# Shaping a minibinder for a bacterial YCII-related protein

The target is a bacterial protein containing a YCII-related domain.

Target sequence: MADSGPAGLRSAPVSYFAVFREAGPAWEDGKGAFSQPAVNEHAAYISALADEGVVVFAGPLAGSEQGRIRVLLIADAEDENTIHACLAEDPWQRTNRIVTTSVEPWHLFVGAERLAAVHDIRA

The site is mostly helical. It runs along the target's G32 to D51, with its P60, E65 and W92 also taking part.

Our starting minibinder has 85 residues: GKKEELRRLLFGKYREAKREGMSLQSFLWEIFFEFLRFLKRNFEDEEQKQRLINTMQDHARRIEEKGSVEEEDIERMAESLLEII

In silico complex, binder last:
């Protein structure tokens, strides 16, 4: 990545993205997340993205316990395409058990300092 | 050591979940990711790590199927994992 714009944060547009994901066509209905195939590989992959600083927060939304997972994930990446590329390699996404339904710039007006305090890693 | 750290992780997350009324799904994901970090810090052998991960997943699945978590579930989880460590 070669970024020669103004000082880092000001020259980079939105650093954070709201990412929504949900159960895909291969999700096994009637089974929870921990009964789905490859949950271990999925969790390891998301954990690796978190270690790299790409995933800032992630978690299932309310109602996920009914067997159809819905996820909000907050990502820190250079652009939407980077996030799409990273998530495409998630074992669950590769097998259509989860799908990414949107990746949207997240303009954090309230709480930016609190997020920066806990997420001080740029990938 | 590792065994004491594991017990603190498992029971600490359990008590936090009960104190805060955490949903079962949130609890299971948080304890699973905390466990993955614990493995990264404390183990180098990939085969042993995979056995530990599989054991943890089996317990998480059973708790998920039951629909609730009790302290006895955490004790069984800890016992199984400690036998591998």
């Amino acid at each position: 990545m070669a970024d020669s714009g103004p000082a880092g944060l000001r020259s980079a547009p939105v650093s954070y993205f709201a990412v929504f994901r949900e159960a895909g066509p291969a999700w096994e209905d009637g089974k929870g997340a921990f009964s789905q195939p490859a949950v271990n590989e999925h969790a390891a992959y998301i954990s690796a993205l978190a270690d790299e600083g790409v995933v800032v927060f992630a978690g299932p939304l309310a109602g996920s316990e009914q067997g159809r997972i819905r996820v909000l994930l907050i990502a820190d990446a250079e652009d939407e395409n980077t996030i799409h590329a990273c998530l495409a390699e998630d074992p669950w996404q590769r097998t259509n058990r989860i799908v990414t339904t949107s990746v949207e710039p997240w303009h954090l007006f309230v709480g930016a300092e609190r997020l920066a305090a806990v997420h001080d890693i740029r990938a | 050591g590792k065994k004491e750290e594991l017990r603190r992780l498992l029971f600490g997350k359990y008590r936090e979940a009960k104190r805060e009324g955490m949903s079962l799904q949130s609890f299971l994901w948080e304890i699973f990711f905390e466990f993955l970090r614990f493995l990264k810090r404390n183990f180098e052998d990939e085969e042993q790590k995979q056995r530990l991960i599989n054991t943890m997943q089996d317990h998480a699945r059973r708790i998920e199927e039951k629909g609730s978590v009790e302290e006895e579930d955490i004790e069984r989880m800890a016992e199984s994992l400690l036998e591998i460590i």

The binder meets the site with its second and third helices. Each step makes substitutions in the running best, at first this starting design. Every structure here, and every rise, fall or tie in binding, is a computed estimate, not a measurement.

## 1. What happens with F32→Y and K40→I?

The pair is predicted to diminish binding. In the binder's second helix, Y32 keeps phenylalanine's contacts with target F34 and A43 and adds a hydrogen bond to target N40. Uncharged I40 gives up the salt bridge to target D51, which binder R37 takes over. Either substitution could be responsible.

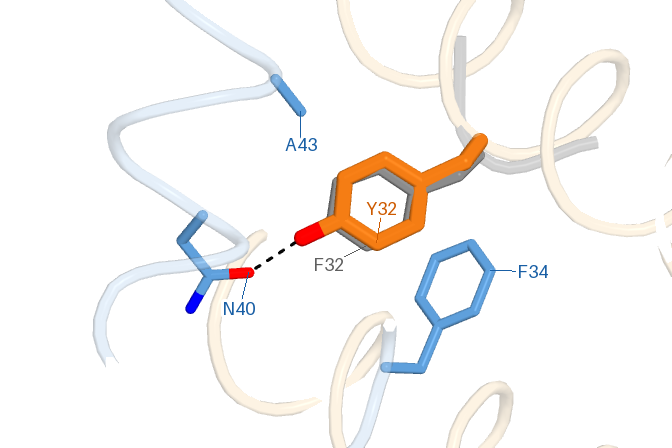
Binder F32→Y beside target F34, N40 and A43, with the old side chain gray, the new one orange and target residues blue. Here and below, any dashes link polar atoms that lie close in one sampled model; a bond that most other predictions lack is treated as absent in the text.

## 2. How do L36→M, R61→E and E64→A fare?

Predicted binding is sharply diminished, and no reliable complex emerges. Originally, binder L36 touches target A43, binder R61 lies against target F34 and S35, and binder E64 hydrogen-bonds to the target backbone from A33 to S35. Alanine's side chain cannot make those bonds, though the other substitutions may also contribute.

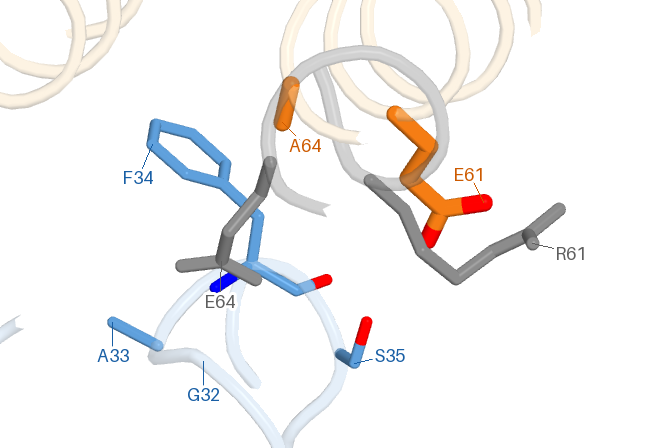
Binder E64→A and R61→E with target G32, A33, F34 and S35.

## 3. What about F32→W, Q50→L and E64→K?

These are expected to diminish binding greatly, leaving the binder's placement uncertain. Tryptophan adds bulk where the binder meets target F34, while binder Q50 only grazes target N40 to begin with. Lysine cannot accept hydrogen bonds as glutamate does, a plausible cause that this trio cannot isolate.

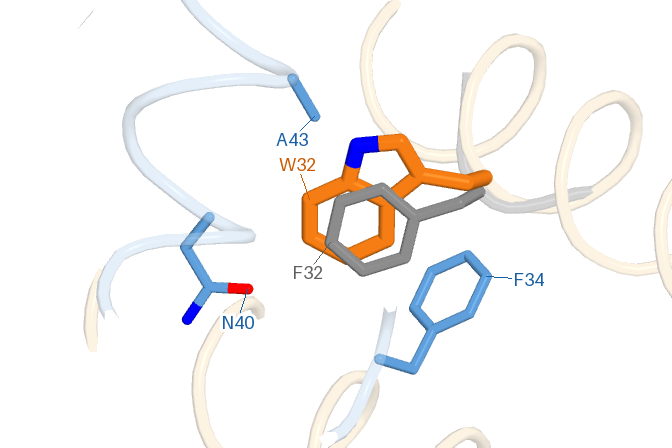
Binder F32→W near target F34, N40 and A43, overlaid on the earlier design's pose.

## 4. What do I53→V and E72→R do?

Together they are predicted to boost binding, and this design becomes the running best. The smaller V53, in the third helix, rests against target N40 just as isoleucine does. Position 72, in the fourth helix, reverses its charge but has no lasting target contact either way. The contacts leave the gain unexplained.

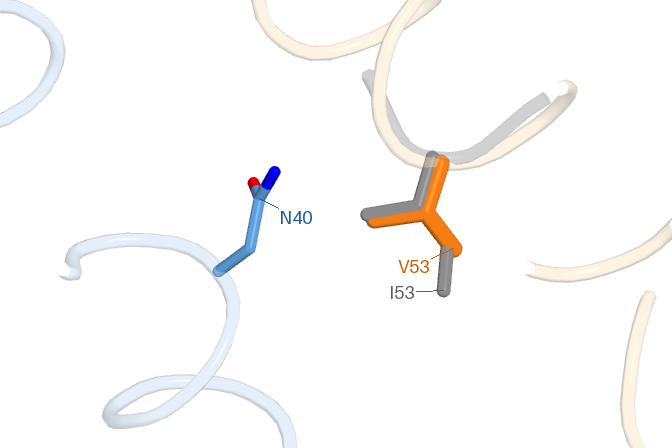
Binder I53→V next to target N40.

## 5. What is the effect of W29→I?

On its own, it diminishes predicted binding. The binder's tryptophan spreads across target A33, F34, V39, P60 and W92, whereas isoleucine reaches only P60. Binder Q25 picks up target S64, but that apparently cannot replace a broad ring covering a hydrophobic patch.

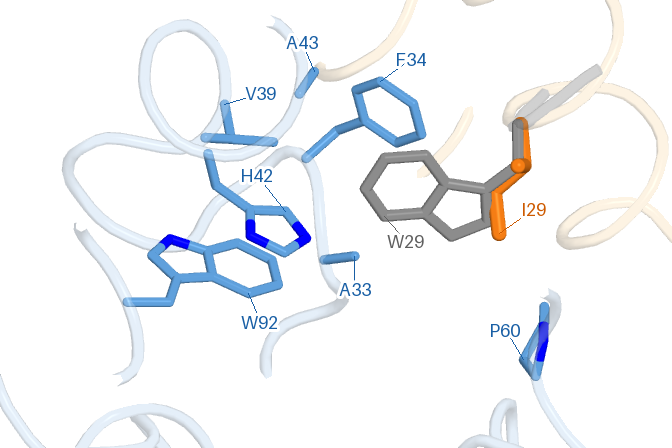
Binder W29→I among target A33, F34, V39, H42, A43, P60 and W92.

## 6. How does the design respond to W29→H and A60→W?

Modelled binding is heavily diminished, with no convincing docked arrangement. Histidine is aromatic, but smaller and more polar than tryptophan, so it may cover the same patch poorly. Meanwhile, a tryptophan at binder position 60 could crowd target F34, which alanine already touches.

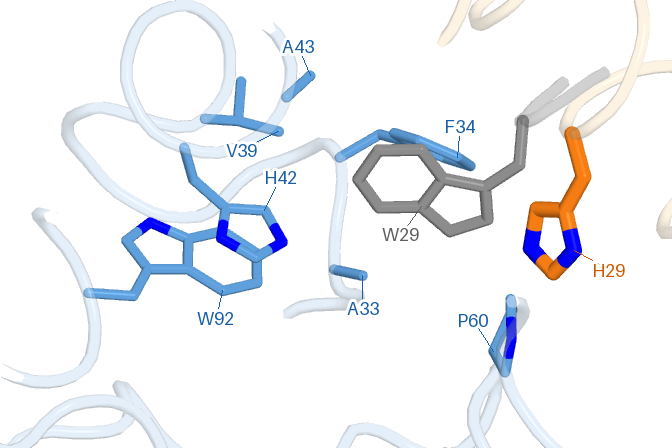
Binder W29→H with target A33, F34, V39, H42, A43, P60 and W92.

## 7. Where do F32→Y and V53→I lead?

They are predicted to diminish binding. Binder Y32 again hydrogen-bonds to target N40, and the restored I53 still touches that residue. The contacts show no clear cause, but both designs with Y32 lose ground: an extra hydrogen bond does not guarantee a gain.

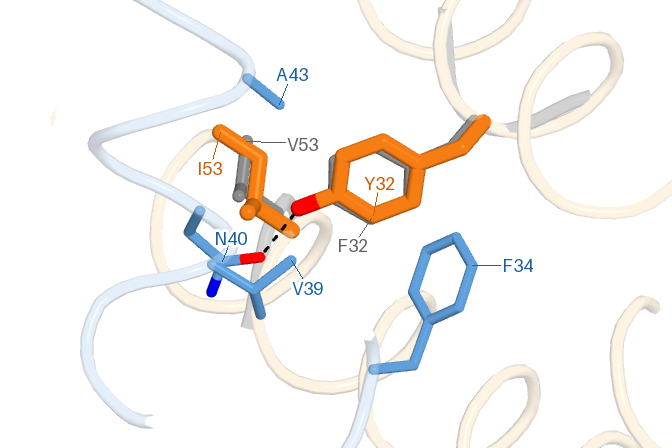
Binder F32→Y and V53→I around target F34, V39, N40 and A43.

## 8. What does F32→M do alone?

Predicted binding is essentially unchanged, so the step 4 design remains the running best. Methionine keeps the contact with target F34 and loses target A43, while binder W29 gains target H42. A flexible hydrophobic chain seems able to stand in for the ring here.

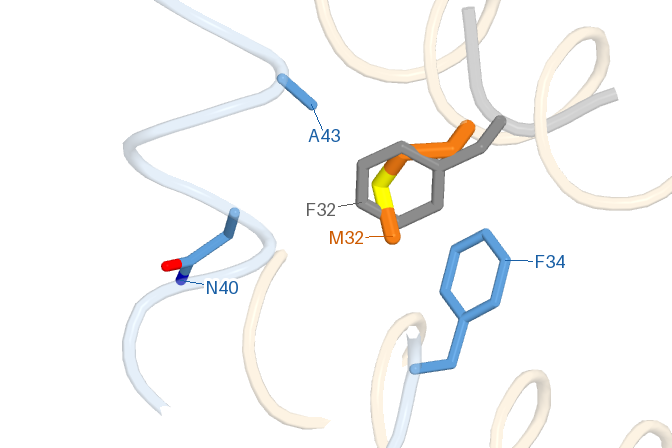
Binder F32→M near target F34, N40 and A43.

## 9. And R61→I?

This single substitution is predicted to diminish binding steeply. Arginine, in the third helix, touches target F34 and S35, but isoleucine keeps only F34. New interactions, from binder R37 to target D51 and binder Q57 to target N40, do not compensate. Arginine's reach or charge probably matters, though the size of the drop is hard to explain from contacts alone.

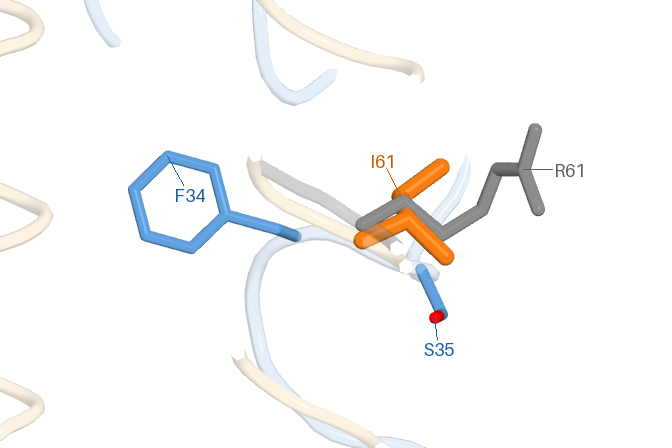
Binder R61→I beside target F34 and S35.

## 10. What comes of L36→E and E64→F?

The expected result is greatly diminished binding, without a dependable model of the complex. Glutamate puts a charge where the binder's leucine meets the methyl group of target A43. Phenylalanine at binder position 64 has no polar group for the target backbone. Both are plausible liabilities.

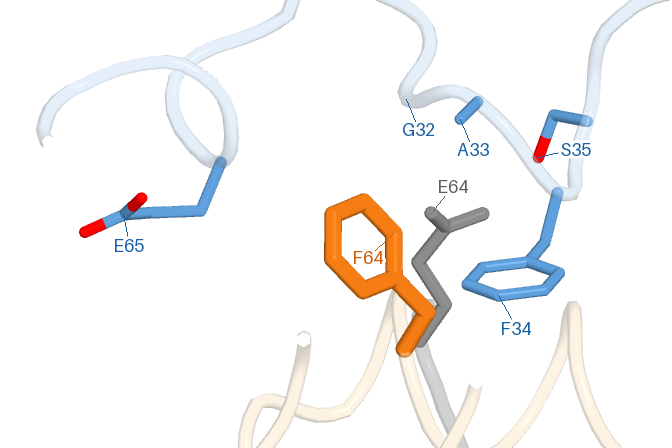
Binder E64→F with target G32, A33, F34, S35 and E65.

## 11. How do Q57→L and E64→F play out?

They are predicted to diminish binding severely, and the binder finds no well-defined position. Binder Q57 normally hydrogen-bonds to the backbone of target F34 and leans on target V39 and N40. Neither new side chain can hydrogen-bond, which may leave the backbone around target F34 short of partners.

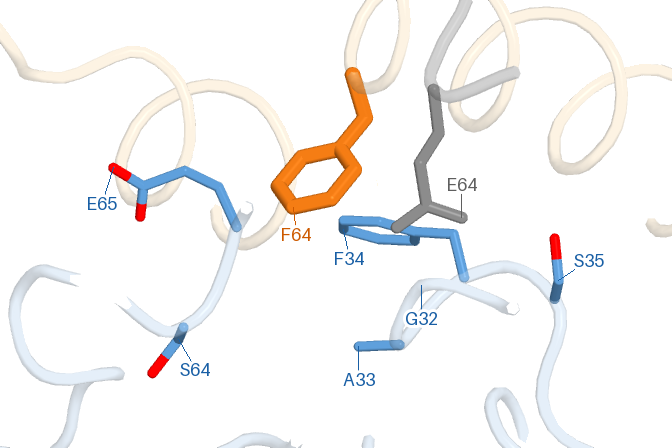
Binder E64→F near target G32, A33, F34, S35, S64 and E65.

## 12. What follows from F32→M, A60→L and E70→V?

The trio boosts predicted binding, and all three enter the running best. Binder M32 and L60 both touch target F34, while position 70 sits in a loop without steady target contact. Binder W29 gains target H42, and binder E65 hydrogen-bonds to target S35. Since F32→M alone is neutral, fuller packing by leucine is an attractive explanation, but it is not tested separately.

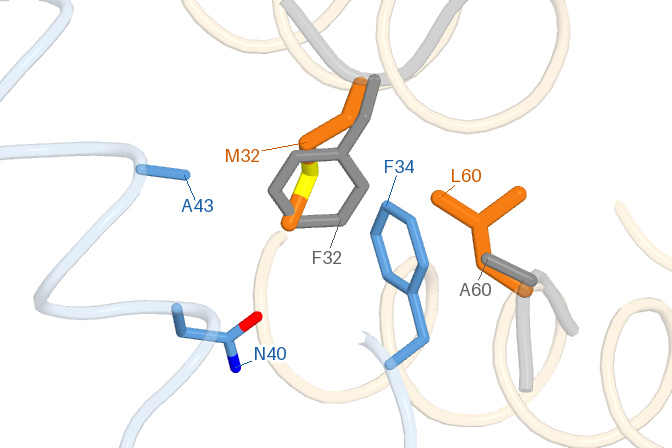
Binder F32→M and A60→L with target F34, N40 and A43.

## 13. What is the result of F33→M, R61→V and E64→K?

A large predicted loss of binding follows, and the docking is unresolved. The binder gives up the ring that lies on target A43, I46 and S47, the arginine that reaches target S35, and the glutamate that bonds to the target backbone. Step 9 suggests that losing the arginine could be costly by itself.

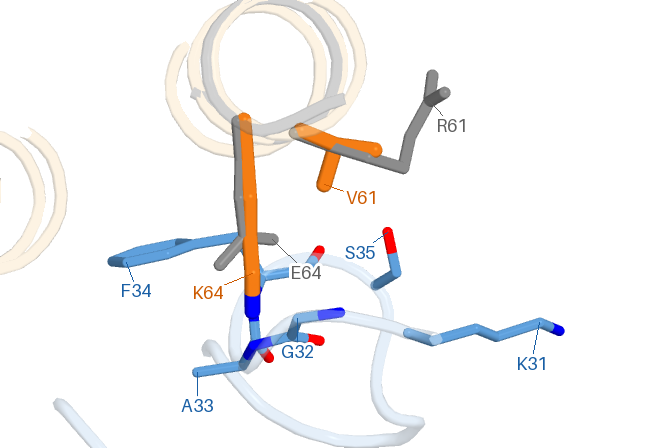
Binder E64→K and R61→V near target K31, G32, A33, F34 and S35, overlaid on the earlier design's pose.

## 14. What happens with L60→Q and E64→R?

Binding is predicted to be much diminished, again with no trustworthy placement. Glutamine brings a polar amide to the binder's hydrophobic contact with target F34. Arginine donates hydrogen bonds where glutamate accepts them, so it probably suits the nearby target backbone poorly.

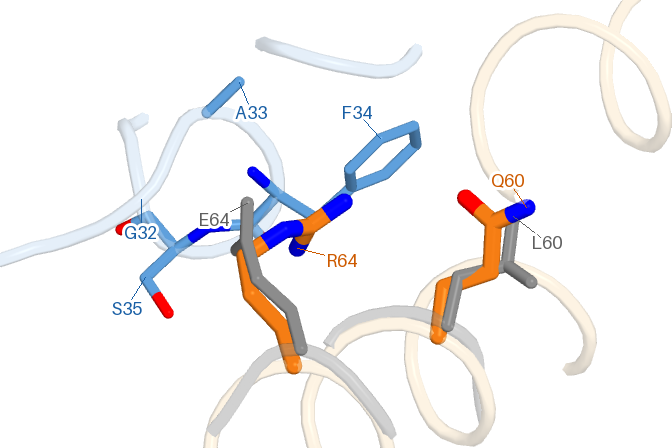
Binder E64→R and L60→Q near target G32, A33, F34 and S35, overlaid on the earlier design's pose.

## 15. How do Q50→A and D58→E fare?

They are predicted to boost binding, and both carry forward. Neither third-helix position holds a steady target contact before or after, and binder E65 loses its hydrogen bond to target S35, so contacts do not explain the result. Alanine and glutamate generally favor helices more than the residues they replace, which might help.

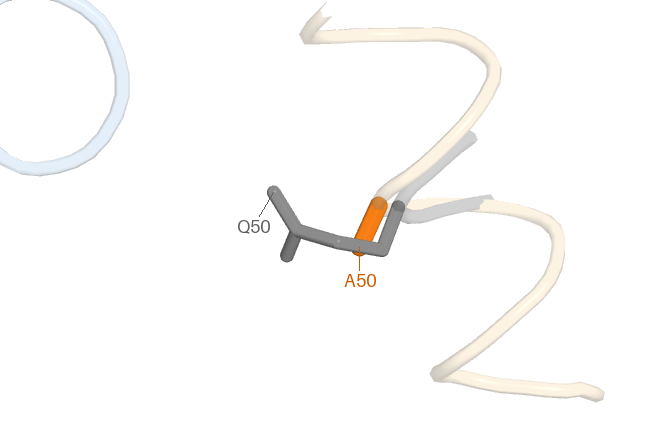
Binder Q50→A, with no target residue close enough to draw.

## 16. What does F33→Y do?

It boosts predicted binding and joins the running best. The binder's tyrosine keeps target S47 but loses target A43 and I46, and binder W29 loses target V39 and W92. A hydroxyl may suit the polar surroundings of that serine, although no hydrogen bond appears there. The gain comes despite fewer contacts.

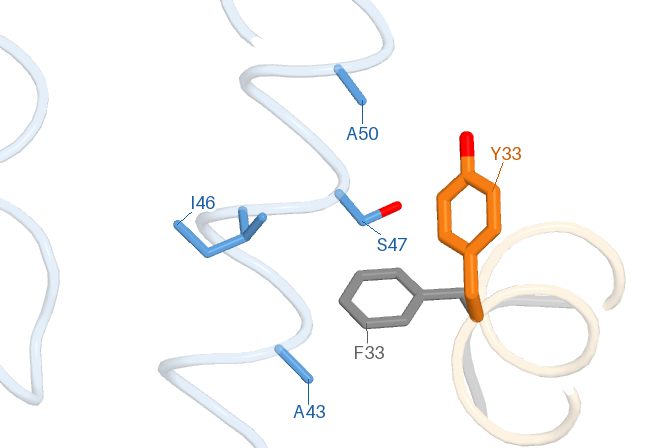
Binder F33→Y alongside target A43, I46, S47 and A50.

## 17. What about K13→T, Y33→F and E65→D?

The combination is predicted to diminish binding. Phenylalanine restores the packing lost in step 16, and binder K40 gains a hydrogen bond to target S47. Binder E65, whose bond to target S35 is present again in the running best, becomes a shorter aspartate that only brushes it. Position 13, in the first helix, has no steady target contact. The loss fits a preference for Y33, though the other substitutions may share the blame.

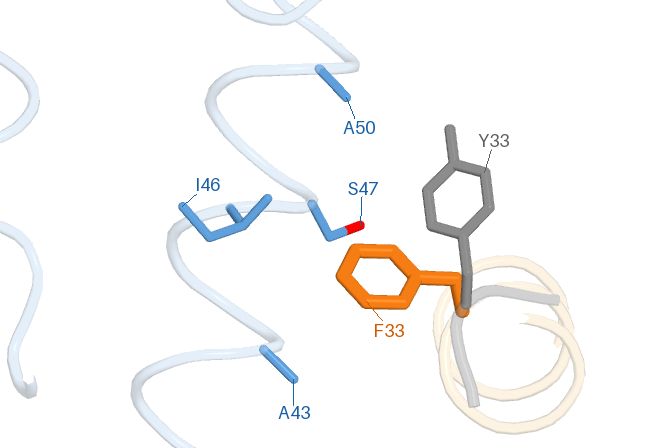
Binder Y33→F alongside target A43, I46, S47 and A50.

## The best design

The step 16 design is best overall, with a confidently modelled interface and much stronger predicted binding than the start. It carries F32→M, F33→Y, Q50→A, I53→V, D58→E, A60→L, E70→V and E72→R.

Final sequence: GKKEELRRLLFGKYREAKREGMSLQSFLWEIMYEFLRFLKRNFEDEEQKARLVNTMQEHLRRIEEKGSVVERDIERMAESLLEII

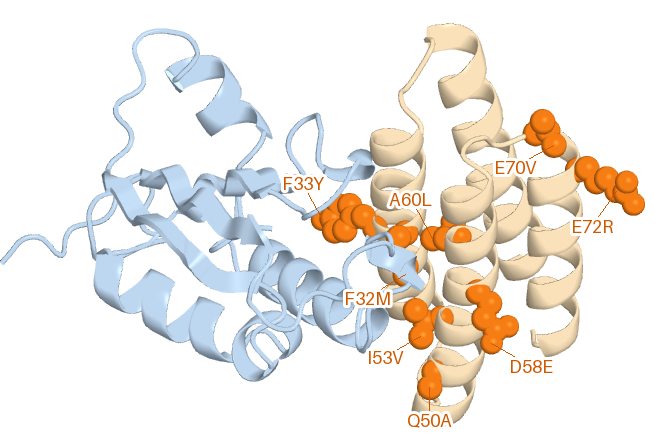
The final complex, with the target pale blue, the binder pale orange and side chains that differ from the start as orange spheres.

## What this target wants

The predictions favor a binder that surrounds target F34 with hydrophobic side chains: L28, W29, methionine or phenylalanine at 32, and L60. Binder W29 and R61 have the most direct support, since isoleucine at either position diminishes predicted binding.

They also favor polar partners for the nearby target backbone, supplied by binder Q57 and E64. Every design lacking E64 fares much worse, although each carries other substitutions too.

Along the target's helix, the favored binder has V53 and N54 at target N40, L36 at target A43, Y33 at target S47, and K40 paired with target D51. Of these, only the tyrosine is tested alone.

The predictions argue against shrinking binder W29, shortening R61 or replacing E64 with a nonpolar or positive side chain, and more tentatively against tyrosine at 32. They also warn against judging a design by how many contacts it makes.